# A helical minibinder at the loops of a Bacillus glutaredoxin

A phenylalanine, set in a loop between a proline and a cysteine, marked the binding site on this glutaredoxin family protein from Bacillus. A 94-residue minibinder faced it with its third and fourth helices. All structures and outcomes were computed rather than measured, with each mutation judged from its predicted interface.

Target sequence: MKIKEVIIYTNPFCMPCIWVKNWLDSKKINYAEKVIVDNEENFNELKTLNSEGTPTIRVSYEDGTEEIIIGYLVDKLEKVFHIK

Starting binder: SRLLRRLREKIRRFRELQAIEDKSEEEKDEMIEVLGDIVELVREIGEGSSELQMLANQIEQVRESMEEEEMTKEQIRIASRFIEMVEEAIEAAQ

Predicted structure:
Amino acid sequence: MKIKEVIIYTNPFCMPCIWVKNWLDSKKINYAEKVIVDNEENFNELKTLNSEGTPTIRVSYEDGTEEIIIGYLVDKLEKVFHIK
Amino acid sequence: SRLLRRLREKIRRFRELQAIEDKSEEEKDEMIEVLGDIVELVREIGEGSSELQMLANQIEQVRESMEEEEMTKEQIRIASRFIEMVEEAIEAAQ
């Protein structure tokens, strides 16, 4: 199924967030970053995803389904983005 | 409860340290230690609360950054903001 949107939830002092962003950049994957500090809407979004924190990657598909990746998990990232 | 009293004591100490301009190395080390104590207490108090576990993890990430680089006002401000959110979450649960 075709990916519609990629969102990464971050905090400024999250080293794994930097690793995920670097990984996505290196694969030329477009994404939007939502910082959860000083933004109540972004924090509440993360809460509703039942995530344990940042980084959380939210991959939305055109059919309305989503994949949620919690943490810097290269195997899951490769699977979701079809990269070996 | 005993855990809540200990948490409030650690938050008070964090705020005392936060108010110090030009912290000594000993005061910086104490702030890192106090943040670690806060994280442990929040995780224990927040057993069964995904919000409190998430907030504890965020505070821990800031604390780890303080160990890896020179302590900054922004690190302290962000740690303080997450601690305020912990206090709000605990109050809402009472």

Five binder residues, Val62, Ser65, Glu74, Gln75 and Ile78, surrounded that ring, the target's Phe13. Binder Gln58 and Gln61 hydrogen-bonded to target Asn11 and Thr54, while binder Met54, Leu55 and Met85 met a second target ring, Phe43.

## The two rings and their flanking salt bridges

Round 1 introduced p.Glu51Tyr + p.Leu55Val + p.Gln75Met, and the predicted hold was far looser. Binder Glu51 had formed a salt bridge with target Lys47, which tyrosine could not reproduce, and the other two positions had touched the target's rings. The variant could not be placed reliably, so the cause remained unclear.

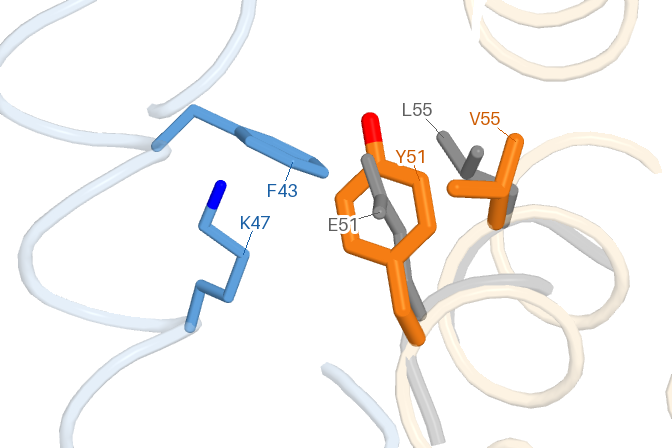
Binder p.Glu51Tyr + p.Leu55Val beside target Phe43 and Lys47, with old side chains gray, new ones orange and target residues blue. Each close-up shows one of several predicted models, with close polar atoms joined by dashes; the text goes by what most predictions agree on, which may be fewer bonds.

In round 2, given p.Ser65Ala + p.Glu74Ile + p.Arg77Lys, predicted binding dropped steeply. The first two positions had bordered target Phe13, and binder Arg77 had paired with target Asp38. Again no dependable arrangement emerged to show which mutation mattered, and the starting design remained the running best.

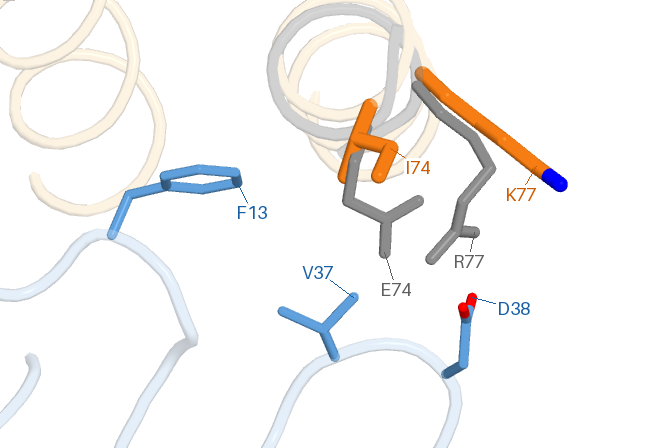
Binder p.Glu74Ile + p.Arg77Lys with target Phe13, Val37 and Asp38.

## Helix 3 beside the target's Phe43

Round 3's p.Ser50Thr made the design bind better in the model. Serine had made no lasting contact, whereas threonine hydrogen-bonded to target Asn50 and rested against the loop from Asn50 to Glu52. Its extra methyl group probably added packing while the hydroxyl stayed available. Although binder Met54 lost touch with target Gly53, the mutation was carried forward.

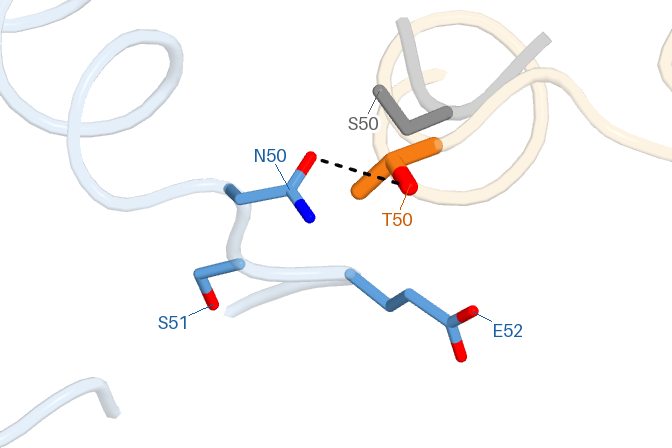
Binder p.Ser50Thr with target Asn50, Ser51 and Glu52.

Round 4 brought p.Met54Leu + p.Gln75Ser, and the computed hold was far tighter. Leucine kept methionine's contacts with target Phe43, Leu46 and Glu52 and added Gly53, while serine still touched target Phe13. Binder Arg81 and Phe82 gained contacts with target Val37 and Asn11 respectively, though binder Thr50 left target Ser51. The less flexible leucine may have fitted the hydrophobic patch better, but neither mutation was tested alone. Both were kept.

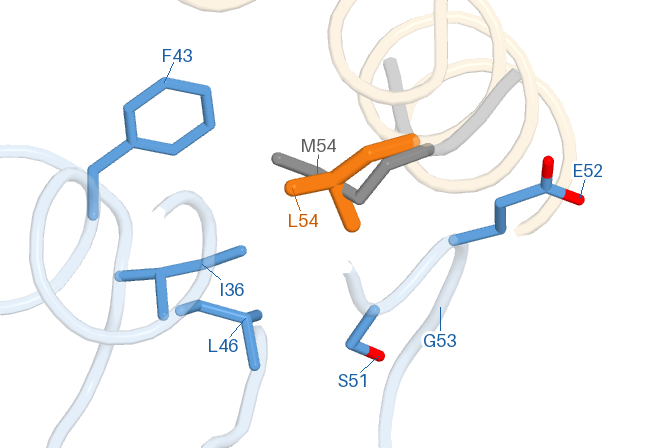
Binder p.Met54Leu with target Phe43, Leu46, Glu52 and Gly53.

With p.Glu51Phe + p.Leu55Pro in round 5, expected binding fell far below the running best. Both original residues had lain against target Phe43, and the variant had no trustworthy placement. Phenylalanine removed the charge facing target Lys47, and proline, lacking a backbone amide hydrogen, may have disrupted helix 3.

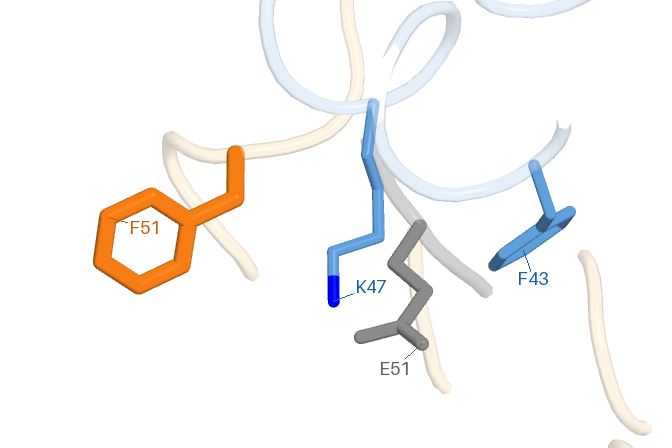
Binder p.Glu51Phe, overlaid on the earlier design's pose, with target Phe43 and Lys47.

## The polar centre and its borders

Round 6's p.Glu51Ala + p.Ile78Val left the design predicted to bind about as well, and neither was kept. Alanine still touched target Lys47 but gave up the salt bridge and Phe43. Valine retained target Phe13 while losing Pro12 and Val37. That salt bridge therefore seemed dispensable, at least in this combination.

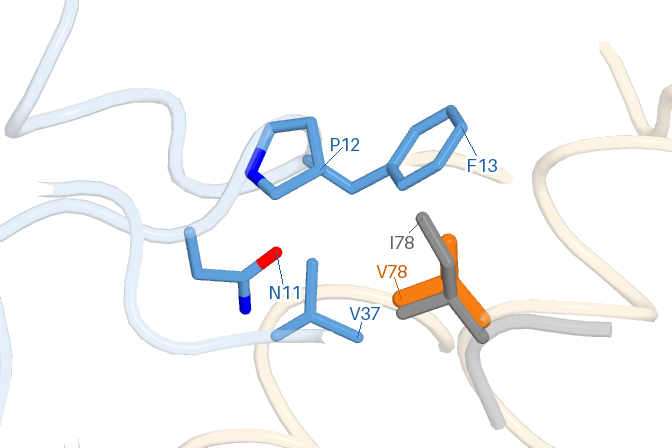
Binder p.Ile78Val with target Pro12, Phe13 and Val37.

Round 7 combined p.Gln58Glu + p.Gln61His + p.Ile78Val, and the modelled hold was tighter. Glutamate preserved the hydrogen bonds to target Asn11 and Thr54 and added backbone-mediated bonds with both, plausibly because a carboxylate is a strong acceptor. Histidine surrendered glutamine's bonds to those side chains but kept the target's Thr54 backbone and Cys14, and reached Pro16. Valine touched target Phe13 and Val37. All three entered the running best, their separate shares unknown.

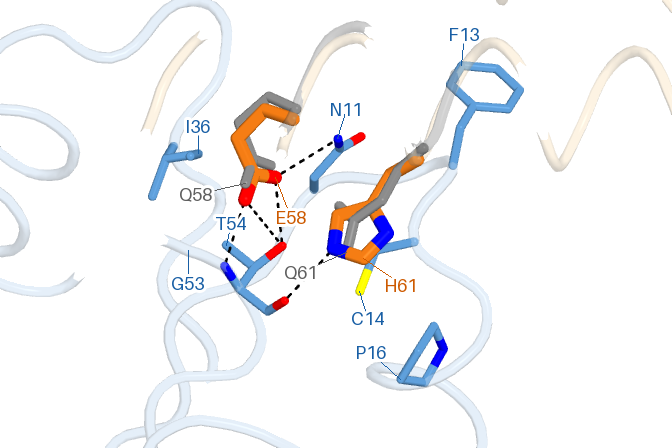
Binder p.Gln58Glu + p.Gln61His with target Asn11, Cys14, Pro16 and Thr54.

In round 8, given p.Glu51Trp + p.Arg77His, predicted binding dropped sharply. Tryptophan lay against target Phe43 and Lys47, and histidine scarcely reached target Asp38, so both original salt bridges disappeared. Binder Arg81 switched from target Val37 to Asp38, apparently without compensating, and binder Glu58 lost its backbone bond with target Asn11.

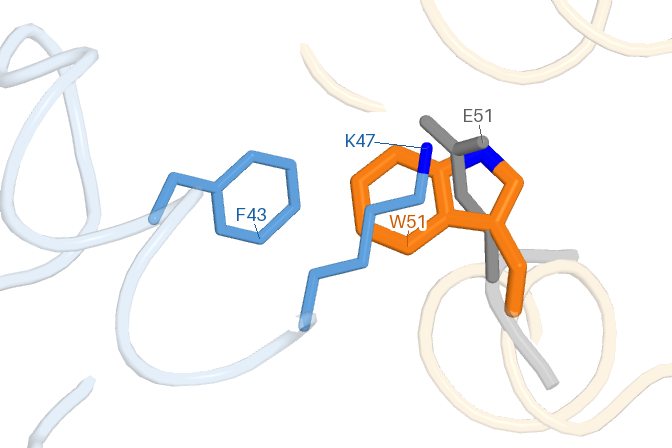
Binder p.Glu51Trp with target Phe43 and Lys47.

Round 9's p.Leu54Phe made the design bind worse in the prediction. The ring kept all of leucine's partners and added target Ile36, yet binder Glu58 lost the same backbone bond and binder Arg81 left target Val37. The extra bulk may have nudged the helices out of position.

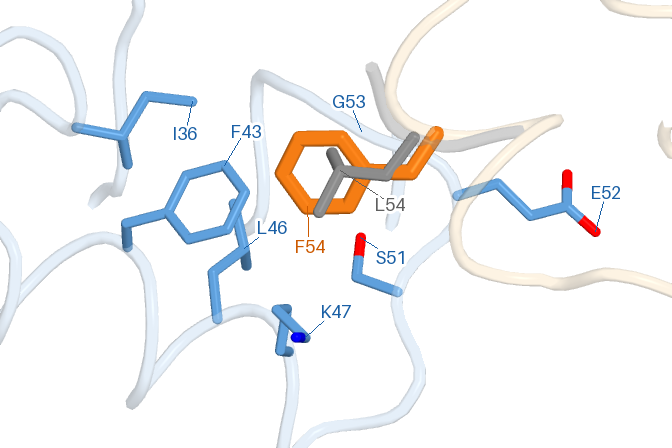
Binder p.Leu54Phe with target Ile36, Phe43, Leu46, Glu52 and Gly53.

## The rim around the target's Phe13 and Val37

Round 10 introduced p.Glu68Trp + p.Ser75Asn, and the predicted hold was neither tighter nor looser. Tryptophan lost glutamate's contact with target Met15, while asparagine touched target Phe13 as serine had. Both positions appeared tolerant, and neither mutation was retained.

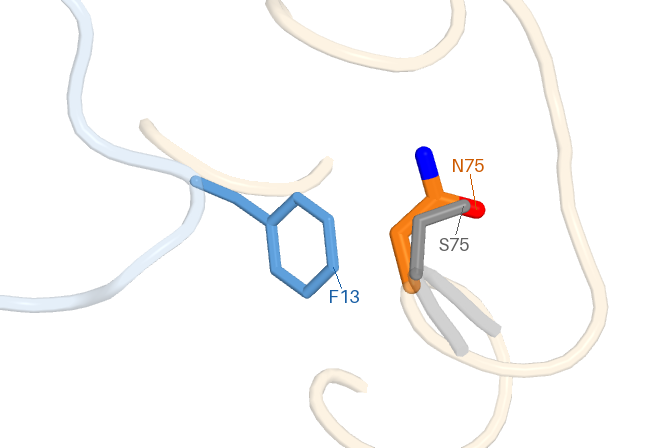
Binder p.Ser75Asn with target Phe13.

With p.Glu74Ile + p.Arg81Tyr in round 11, computed binding stayed about level. Isoleucine maintained the contact with target Phe13. Tyrosine kept target Val37 and added packing against Asp38 and a hydrogen bond to its backbone. These gains brought no evident benefit, for reasons the contacts did not reveal, and the running best stood.

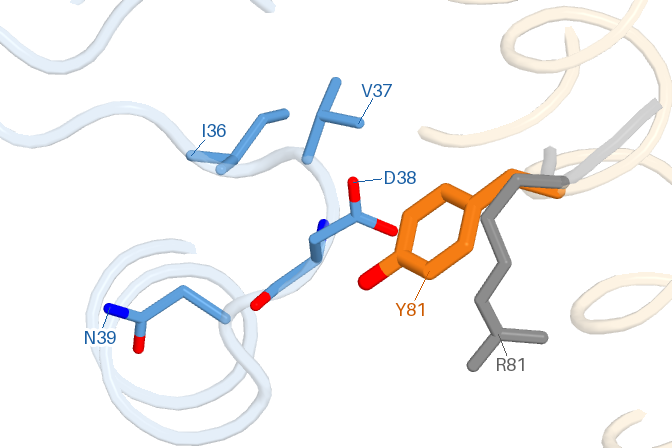
Binder p.Arg81Tyr with target Val37 and Asp38.

## The surface around the target's Cys14

Round 12's p.Leu55Phe + p.His61Ser + p.Glu64Gln made the design bind worse in the model. Phenylalanine still met target Phe43, and glutamine lost only a glancing contact with target Met15. Serine, however, seemed too short to replace histidine: it merely grazed target Cys14 and lost Pro16 and the Thr54 backbone bond.

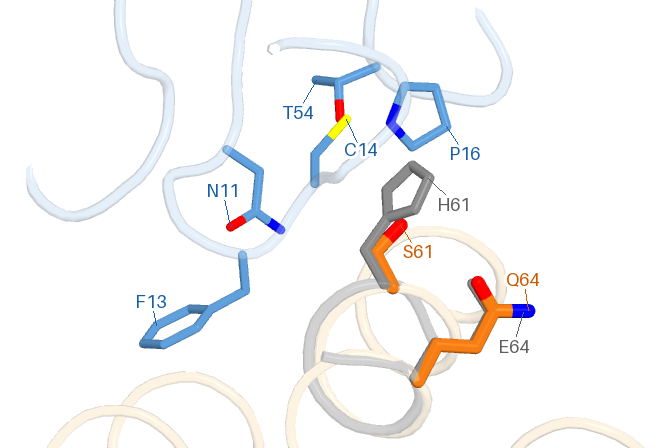
Binder p.His61Ser + p.Glu64Gln with target Cys14, Pro16 and Thr54.

Round 13 brought p.Arg2Glu + p.His61Val + p.Val78Ile, and the expected hold was looser. Binder position 2 stayed off the interface, and isoleucine regained target Pro12. Valine touched target Phe13 and Cys14 but missed Pro16, and its side chain could not hydrogen-bond to Thr54, which made it the likeliest cause.

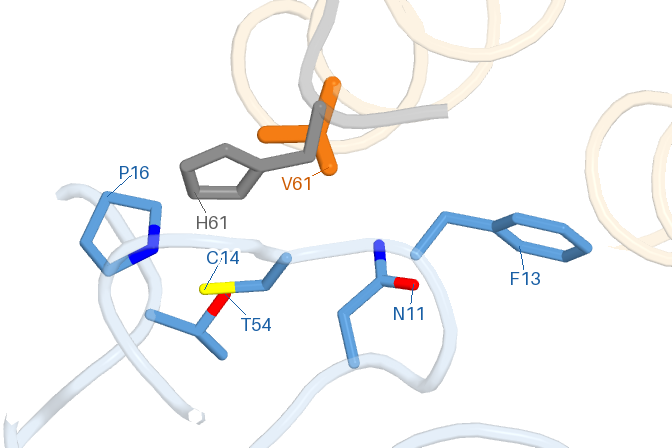
Binder p.His61Val with target Phe13, Cys14, Pro16 and Thr54.

In round 14, given p.Glu58Tyr + p.His61Trp, predicted binding fell greatly. Tyrosine retained only target Ile36 and tryptophan only target Cys14, erasing the hydrogen bonds from both positions. Binder Leu54 also parted from target Phe43 and Leu46, suggesting that the large rings wedged the surfaces apart.

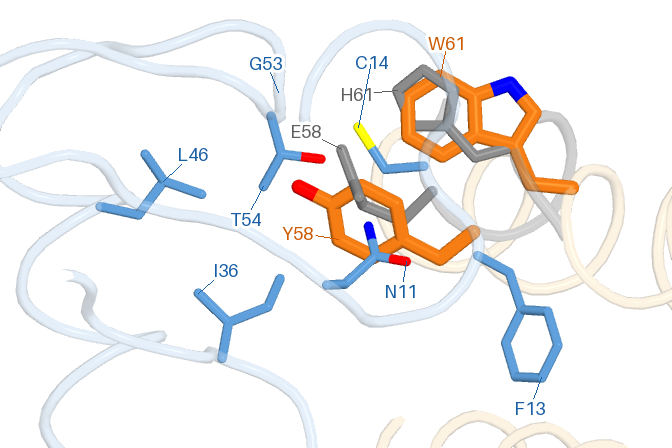
Binder p.Glu58Tyr + p.His61Trp with target Asn11, Cys14, Ile36 and Thr54.

Round 15's p.Glu60Asn + p.Thr72Ser + p.Ser75Ala made no appreciable difference to modelled binding and was not kept. Binder position 60 had no stable partner either way, loop position 72 still only brushed target Phe13, and alanine met that ring as serine had. The hydroxyl at binder position 75 thus appeared unnecessary.

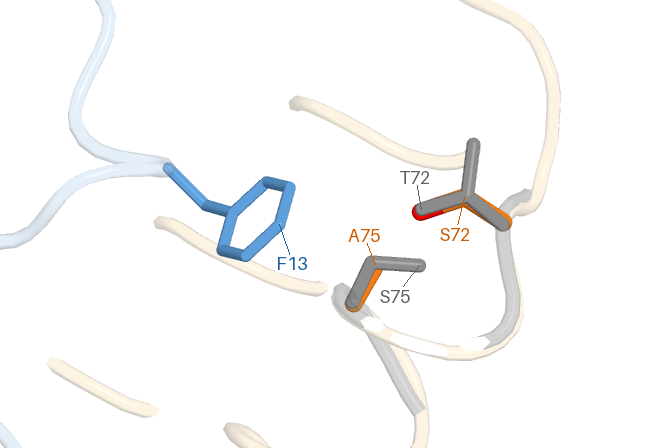
Binder p.Thr72Ser + p.Ser75Ala with target Phe13.

Round 16 introduced p.Leu54Gly + p.His61Asp, and the predicted hold was far looser. Glycine, a poor helix former, abandoned target Phe43 and Leu46. Aspartate kept target Cys14 but lost Pro16 and the Thr54 backbone bond. Either loss could have contributed.

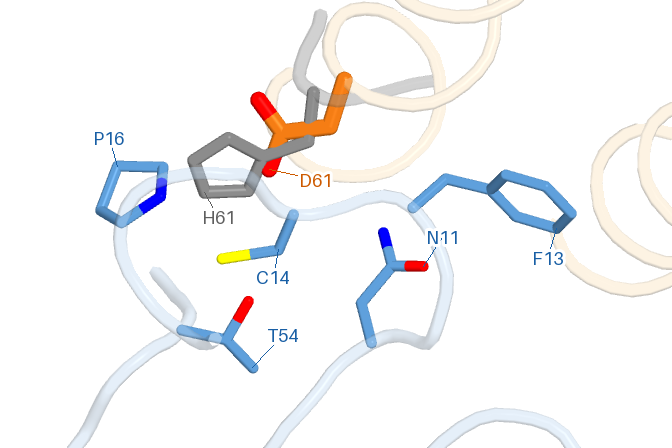
Binder p.His61Asp with target Cys14, Pro16 and Thr54.

## The interface as a whole

The overall best came from round 7 and carried p.Ser50Thr + p.Met54Leu + p.Gln58Glu + p.Gln61His + p.Gln75Ser + p.Ile78Val. Its interface was confidently modelled, and its predicted binding far exceeded that of the starting design.

Final binder: SRLLRRLREKIRRFRELQAIEDKSEEEKDEMIEVLGDIVELVREIGEGSTELQLLANEIEHVRESMEEEEMTKESIRVASRFIEMVEEAIEAAQ

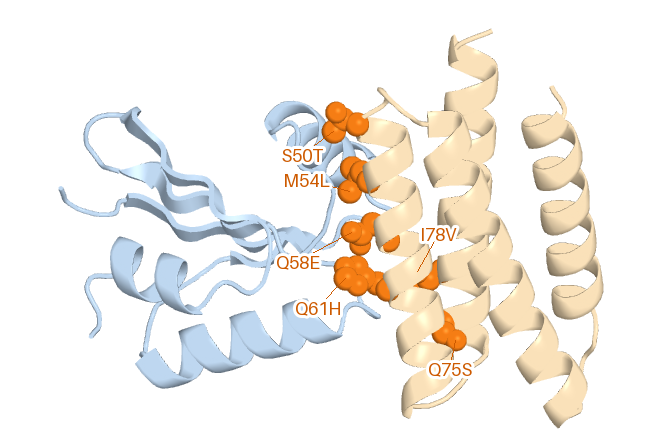
The final complex, with the target pale blue, the binder pale orange and side chains that differ from the start as orange spheres.

The predictions favored a binder anchored through helix 3. They preferred threonine at position 50 against the target's Asn50 loop, and a medium aliphatic side chain, leucine, at 54 against target Phe43 and Leu46. At the centre they favored glutamate at 58 together with histidine at 61, which between them bonded to target Asn11 and Thr54 and covered Cys14 and Pro16. Around target Phe13, binder position 75 accepted serine, alanine or asparagine, and 78 accepted valine or isoleucine.

The predictions disfavored phenylalanine at binder position 54 and, within combinations, glycine there, proline at 55, large rings at 58 and 61, and every tested replacement of His61. Variants with an aromatic residue at 51 or without Arg77 also fared badly, although neither feature was isolated. Extra contacts at the rim appeared to count for less than a close fit that preserved the central hydrogen bonds.